Q: The target is a putative endonuclease from Pustulibacterium marinum: MCYVYIVSDDLRTKFLTGITDDCKALDLASKRKFKHLIYFETFRNLKHAMKREKELKRWKLGWKLALIKRMNPKLKSLL

The starting minibinder is: SSRIEEIAKAWRKAYKDPKLLEKVLKKYFPSLSEKEVKRVVSRWSKYLRKSKKKKKISRSELFLLMMMAIGAAQ

Structure prediction before any mutation:
């Protein structure tokens, strides 16, 4: 299983898109201010996940927020 | 939000114990079938064996377990 995820800071002013899978924890060591998992999508296929990650990285913040808010309207940390 | 903190606390106690992790998953993700719960536990156990981690679970690892659990519930 692969994951395309979005993490954010405490103030929810910045959003970082990344990709991982069941064999690898998120690499947050170099991204210390991004403490909050806000959103993710699951994929069975890495190629599909990579395409989605590229799409989301290109999106303007307003489009990302609209996507996130459909399932997480208060932008609460999922952990 | 307090539910999220409860789940994290429970996972920090349960992550090395498959049977306890099943109980935590059933408690906080009641829509999961028994098969789905066992599948999440199996996927997590595989990750844990490969990581060879002997100490406490990291925040990044809690995120992975949360994505496994939420993803299974969808």
């Amino acid at each position: 299983m692969c994951y395309v995820y979005i993490v954010s800071d405490d103030l929810r002013t910045k959003f970082l898109t990344g990709i991982t899978d069941d064999c690898k924890a998120l690499d947050l060591a170099s991204k210390r201010k991004f403490k909050h998992l806000i959103y993710f999508e699951t994929f069975r296929n890495l190629k599909h996940a990579m395409k989605r990650e590229k799409e989301l990285k290109r999106w303007k913040l307003g489009w990302k927020l609209a996507l996130i808010k459909r399932m997480n309207p208060k932008l609460k940390s999922l952990l | 939000s307090s539910r999220i903190e409860e789940i994290a606390k429970a996972w920090r106690k349960a992550y090395k114990d498959p049977k306890l992790l099943e109980k935590v998953l059933k408690k906080y993700f009641p829509s999961l079938s028994e098969k789905e719960v066992k599948r999440v536990v199996s996927r997590w156990s595989k990750y844990l064996r490969k990581s060879k981690k002997k100490k406490k679970i990291s925040r990044s690892e809690l995120f992975l377990l949360m994505m496994m659990a939420i993803g299974a519930a969808q």

Where do they meet?

A: The site combines hydrophobic strand residues of the target (Tyr3, Leu37, Phe40), its loop around Asp22 and Leu26, and its terminal Leu78 and Leu79. The binder faces these with helices 1, 3 and 4. Every structure and binding effect described here is predicted by computation, not measured.

Q: What does p.Tyr47Arg + p.Leu64Lys + p.Met66Tyr + p.Met68Glu do to the starting binder?

A: It is predicted to diminish binding sharply, and no reliable complex emerges. Originally, binder Tyr47 rests on target Cys23 and Lys24, Leu64 on target Tyr3 and Asp22, Met66 on the terminal leucines, and Met68 on target Asp22. Adding charges to packed positions is plausibly costly, but no single mutation can be blamed.

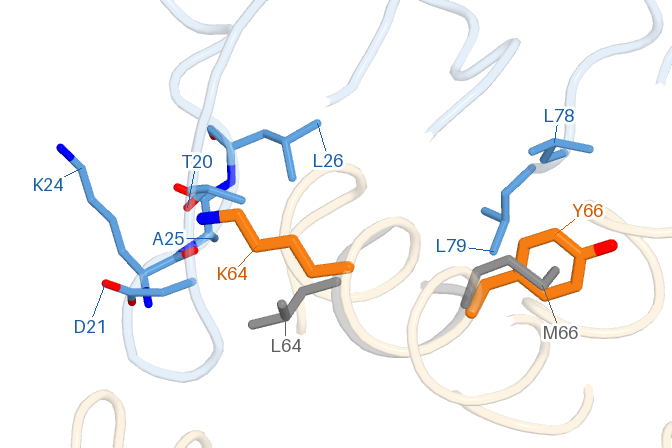
p.Leu64Lys and p.Met66Tyr overlaid on the earlier pose near target Asp21, Leu26, Leu78 and Leu79, with old side chains gray, new ones orange and target residues blue. In every panel, a dashed line is a polar contact in that particular model; some don't hold up in repeat predictions, and the text doesn't count them.

Q: And p.Ile4Thr + p.Leu64Gln + p.Met67Arg + p.Gln74Asn?

A: This variant ranks far worse, with no dependable pose. Binder Gln74 has no steady contact to lose, but Ile4 covers the target's terminal leucines, Leu64 its Tyr3 and Asp22, and Met67 its Tyr3, Leu37 and Phe40. Polar replacements probably suit these largely greasy surfaces poorly.

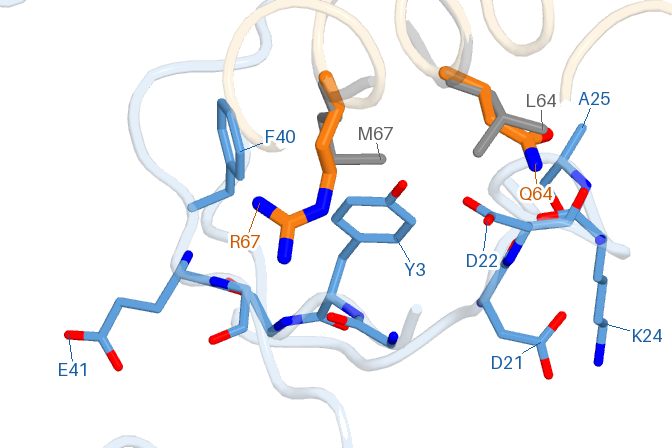
p.Met67Arg and p.Leu64Gln overlaid on the earlier pose near target Tyr3, Asp22 and Phe40.

Q: What about p.Met66Trp alone, in helix 4?

A: A large predicted loss. Methionine lies against target Leu78 and Leu79, whereas tryptophan leaves the placement uncertain. Both are hydrophobic, so the rigid, bulky ring may simply not fit.

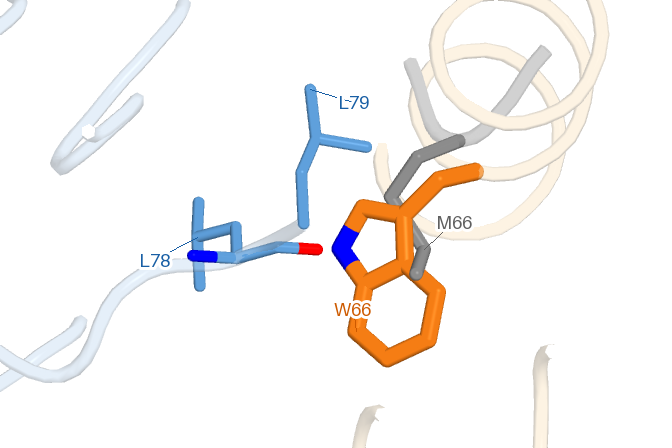
p.Met66Trp beside target Leu78 and Leu79.

Q: How does p.Ile4Ala, in helix 1, fare?

A: It is predicted to boost binding and becomes the incumbent, the best design so far. Isoleucine packs against target Leu78 and Leu79; alanine only grazes them and Ser77. Less contact does not explain a gain, though a smaller side chain might let the target's tail settle more easily.

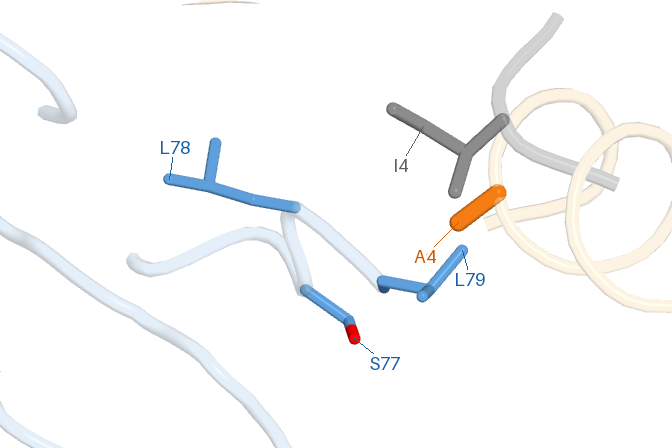
p.Ile4Ala beside target Ser77, Leu78 and Leu79.

Q: On that background, what of p.Trp11Phe + p.Lys55Arg + p.Phe63Leu + p.Met66Ala?

A: The set ranks better, and all four mutations carry forward. Binder Phe11 keeps tryptophan's contact with target Leu79, and loop position 55 has no steady partner either way. Binder Phe63 reaches target Val7, Leu26, Leu28, His36, Leu37 and Leu79, while leucine keeps just Leu37 and Leu79. Binder Ala66 retains target Leu79 but gives up Leu37 and Leu78.

Elsewhere, binder Arg59 gains a hydrogen bond to the backbone of target Leu79 and stops packing on Lys35. Binder Arg43 picks up target Met1, and Leu64 leaves target Asp22. Relief of crowding could explain the gain, but the credit cannot be divided.

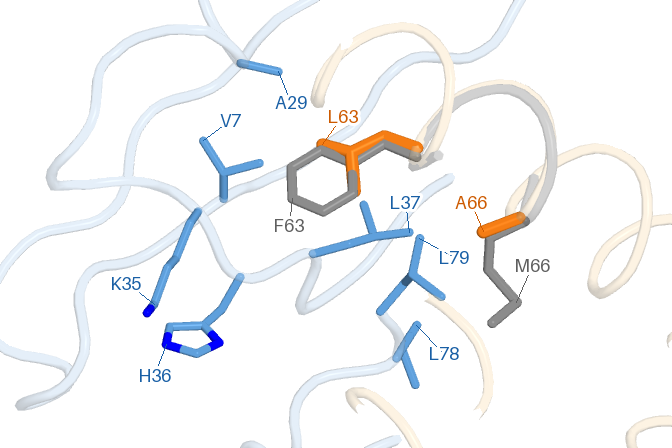
p.Phe63Leu and p.Met66Ala near target Val7, Leu37, Leu78 and Leu79.

Q: What comes of p.Gly71Pro, in the loop after helix 4?

A: It is expected to help, and joins the incumbent. Glycine brushes target Phe40, while proline has no steady contact. Binder Leu64 regains target Asp22, and Arg43 lets go of target Met1. Proline restricts the backbone, so the benefit may be indirect.

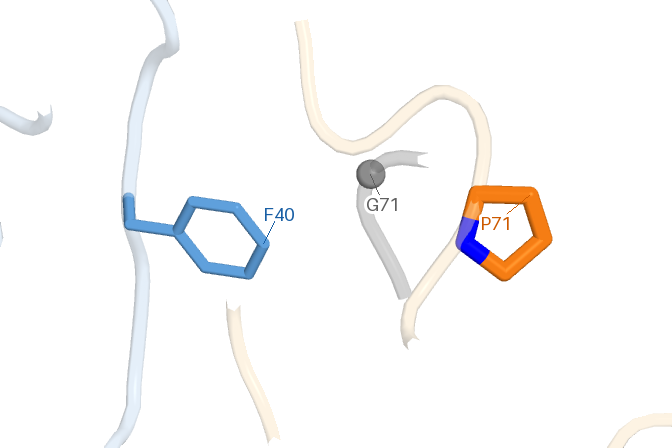
p.Gly71Pro near target Phe40.

Q: And p.Arg43Asn, in helix 3?

A: That is predicted to impair binding severely. Arginine hydrogen-bonds to target Tyr3 and forms a salt bridge with Asp22. The short, neutral asparagine hardly reaches Asp22, and binder Leu64 loses that contact too. Both length and positive charge appear useful here.

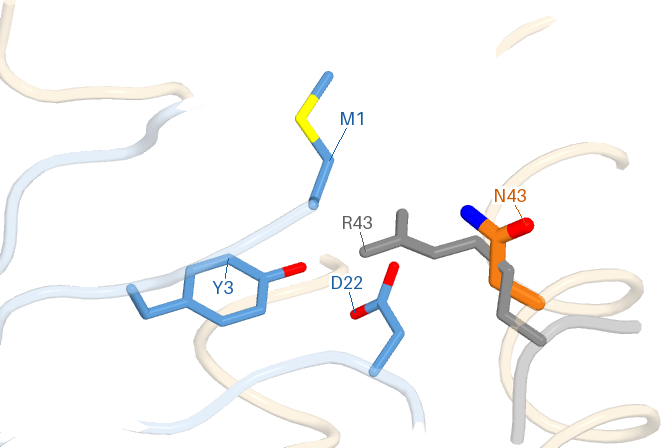
p.Arg43Asn near target Met1, Tyr3 and Asp22.

Q: How does p.Leu63Ile compare?

A: It ranks about level, so leucine stays. In the incumbent, binder Leu63 touches target Leu26, Leu37 and Leu79; isoleucine keeps the first two. Binder Met67 loses target Leu26, while Gln74 gains target Phe40. The patch seems to accept either shape of this hydrophobic side chain.

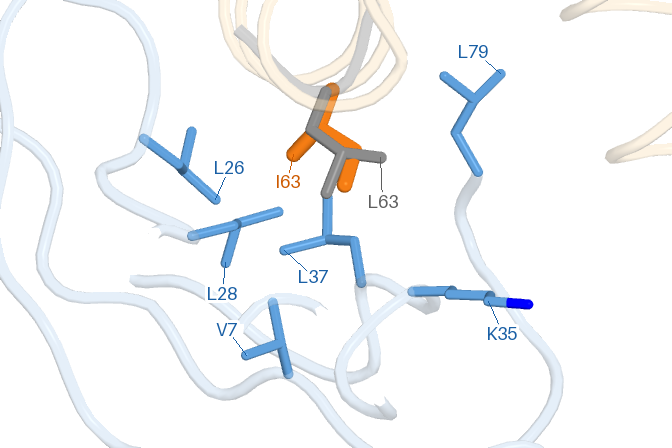
p.Leu63Ile among target Leu26, Leu37 and Leu79.

Q: What does p.Arg43Trp give?

A: A large predicted loss, without a trustworthy pose. Tryptophan is big, but it cannot replace arginine's salt bridge to target Asp22 and may not reproduce the hydrogen bond to Tyr3. Together with asparagine, it suggests that neither bulk nor polarity alone suffices.

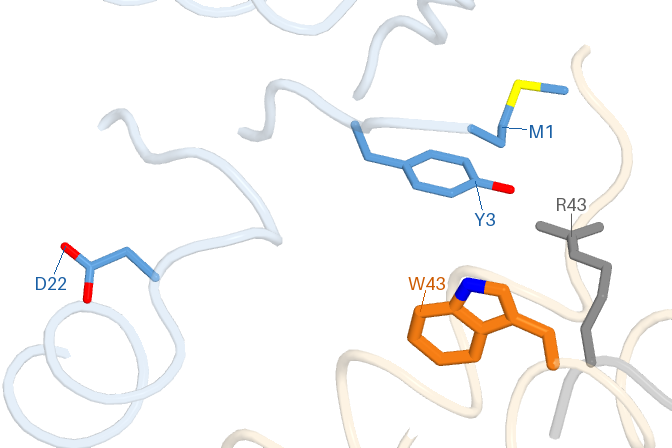
p.Arg43Trp near target Met1, Tyr3 and Asp22.

Q: And p.Tyr47Lys, one turn along helix 3?

A: It is expected to hurt badly. Tyrosine's packing on target Cys23 and Lys24 gives way to a hydrogen bond with the backbone of Asp22, and binder Ser60 gains target Ala25. These additions apparently cannot make up for the ring's fit against the loop.

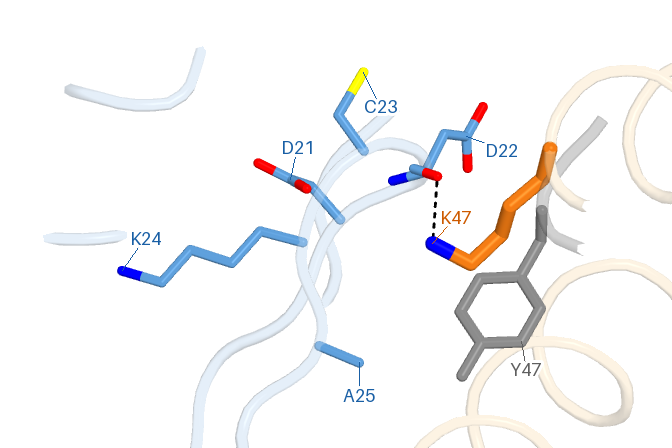
p.Tyr47Lys beside target Asp22, Cys23 and Lys24.

Q: What about p.Tyr47Trp?

A: This also ranks far worse. Tryptophan packs on target Asp22 and bonds to its backbone, abandoning Cys23 and Lys24. Binder Arg43 gains target Met1, but Leu63 and Met67 lose target Leu26, and Leu64 loses target Asp22. Being aromatic is evidently not enough: both replacements give up the contacts tyrosine makes.

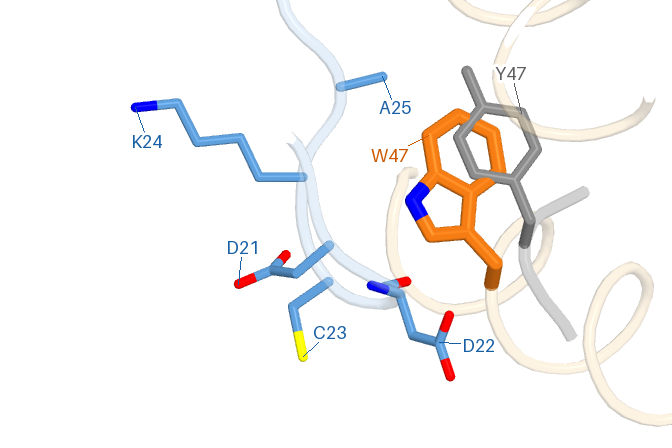
p.Tyr47Trp beside target Asp22, Cys23 and Lys24.

Q: How does p.Lys50Ala + p.Leu63Val + p.Ile70Tyr + p.Gln74Arg perform?

A: It is predicted to diminish binding. Binder position 50 has no steady contact before or after. Val63 keeps target Leu37 but loses Leu26 and Leu79. Binder Tyr70 retains target Phe40 and adds packing and a backbone hydrogen bond with Leu78, while Arg74 turns a glancing touch on target Glu41 into packing. Lost central contact may outweigh gains at the edge, though valine is not tested alone.

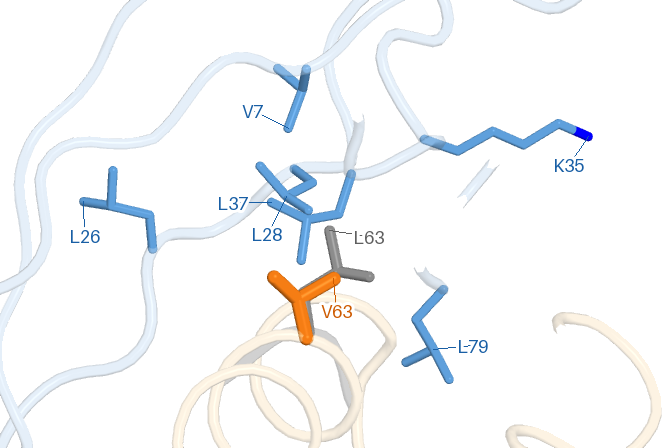
p.Leu63Val near target Leu26, Leu37 and Leu79.

Q: What happens with p.Leu62Asn, in helix 4?

A: It is predicted to impair binding greatly, and the pose becomes uncertain. In the incumbent, this leucine only skims target Leu79, so direct contact explains little. It may support the binder's own fold, and asparagine is both polar and a poor helix former.

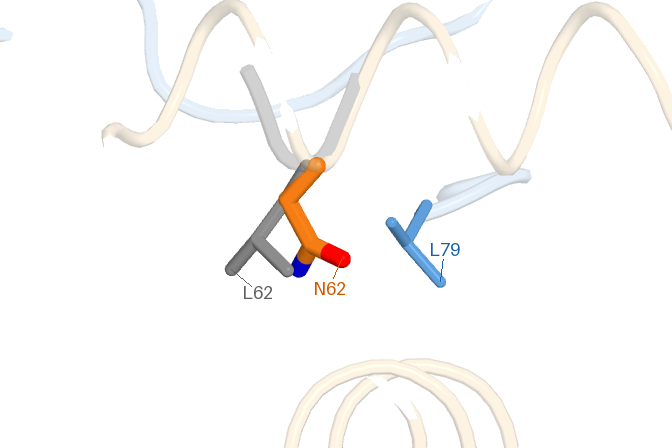
p.Leu62Asn overlaid on the earlier pose near target Leu79.

Q: And p.Ala4Ser?

A: No appreciable change is predicted, and alanine remains. By now it packs against target Ser77 and Leu79, and serine does the same. Small size seems to matter more here than the presence of a hydroxyl.

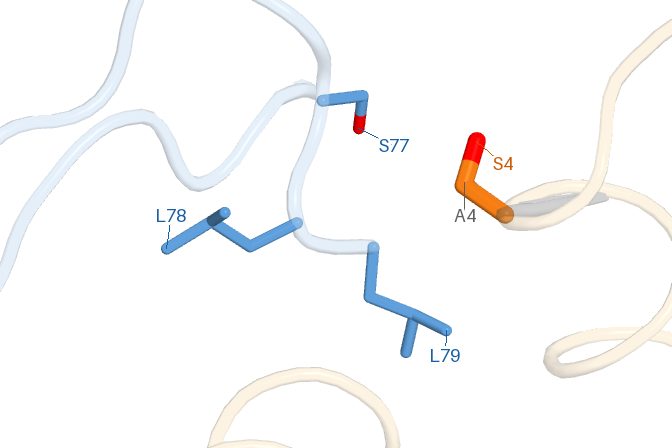
p.Ala4Ser beside target Ser77, Leu78 and Leu79.

Q: What of p.Ala8Val + p.Glu61Tyr + p.Met68Arg + p.Ile70Met?

A: The variant ranks far worse and yields no convincing complex. In the incumbent, binder Ala8 sits against target Leu79, Glu61 grazes target Ala25, Met68 lies on target Asp22, and Ile70 on target Phe40. Valine might crowd the tail, and arginine near an aspartate guarantees no salt bridge, but the cause is unresolved.

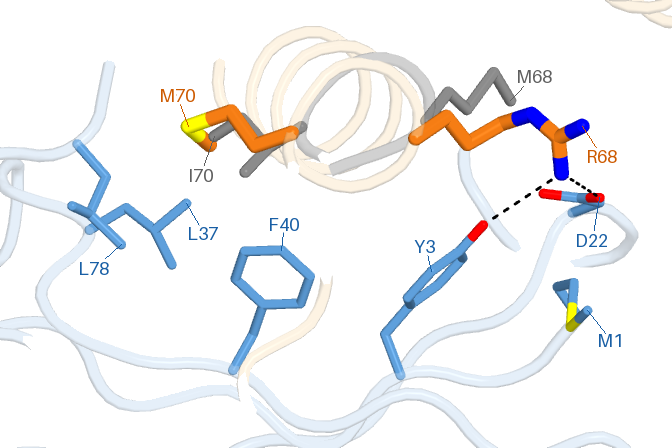
p.Ile70Met and p.Met68Arg near target Tyr3, Asp22 and Phe40.

Q: And p.Met67Gln, in helix 4?

A: It is expected to hurt greatly, with no reliable pose left. Methionine nestles among target Tyr3, Leu26, Leu37 and Phe40. Glutamine is similar in length, so the likely problem is burying a polar amide in hydrophobic surroundings.

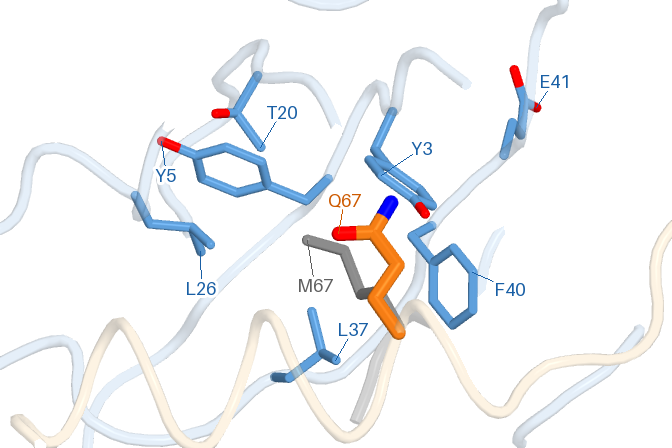
p.Met67Gln overlaid on the earlier pose among target Tyr3, Leu26, Leu37 and Phe40.

Q: Which design is best overall?

A: The one carrying p.Ile4Ala + p.Trp11Phe + p.Lys55Arg + p.Phe63Leu + p.Met66Ala + p.Gly71Pro. It ranks far better than the start and has a confidently predicted interface: SSRAEEIAKAFRKAYKDPKLLEKVLKKYFPSLSEKEVKRVVSRWSKYLRKSKKKRKISRSELLLLAMMAIPAAQ

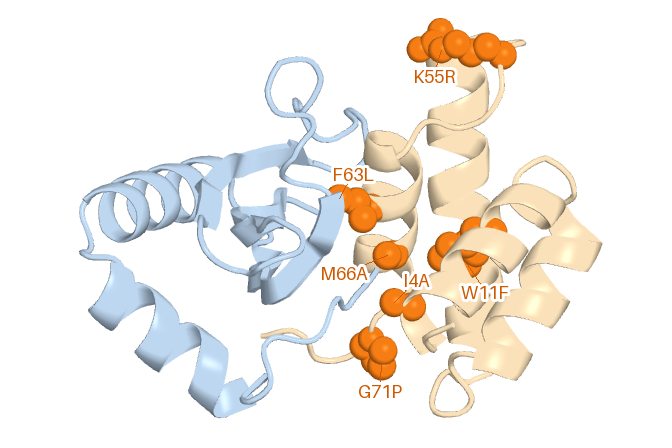
The whole final complex, with the target pale blue, the binder pale orange and side chains that differ from the start as orange spheres.

Q: So what does this target want from a binder?

A: The predictions favor a hydrophobic center on helix 4, with Met67 against target Tyr3, Leu26, Leu37 and Phe40, leucine or isoleucine at 63, and Leu64 and Ile70 alongside. On helix 3, they favor Arg43 for target Tyr3 and Asp22, and Tyr47 for target Cys23 and Lys24.

Around the target's tail, modest side chains do well: alanine or serine at binder position 4 and, as part of a combined change, Phe11 and Ala66. Binder Arg59 bonds to the backbone of target Lys35 and Leu79, while Leu62 and Pro71 seem to contribute indirectly.

The predictions argue against polar residues at binder positions 62 and 67, tryptophan at 43, 47 or 66, and giving up Arg43's salt bridge or Tyr47's packing. An added contact is no assurance of a better design.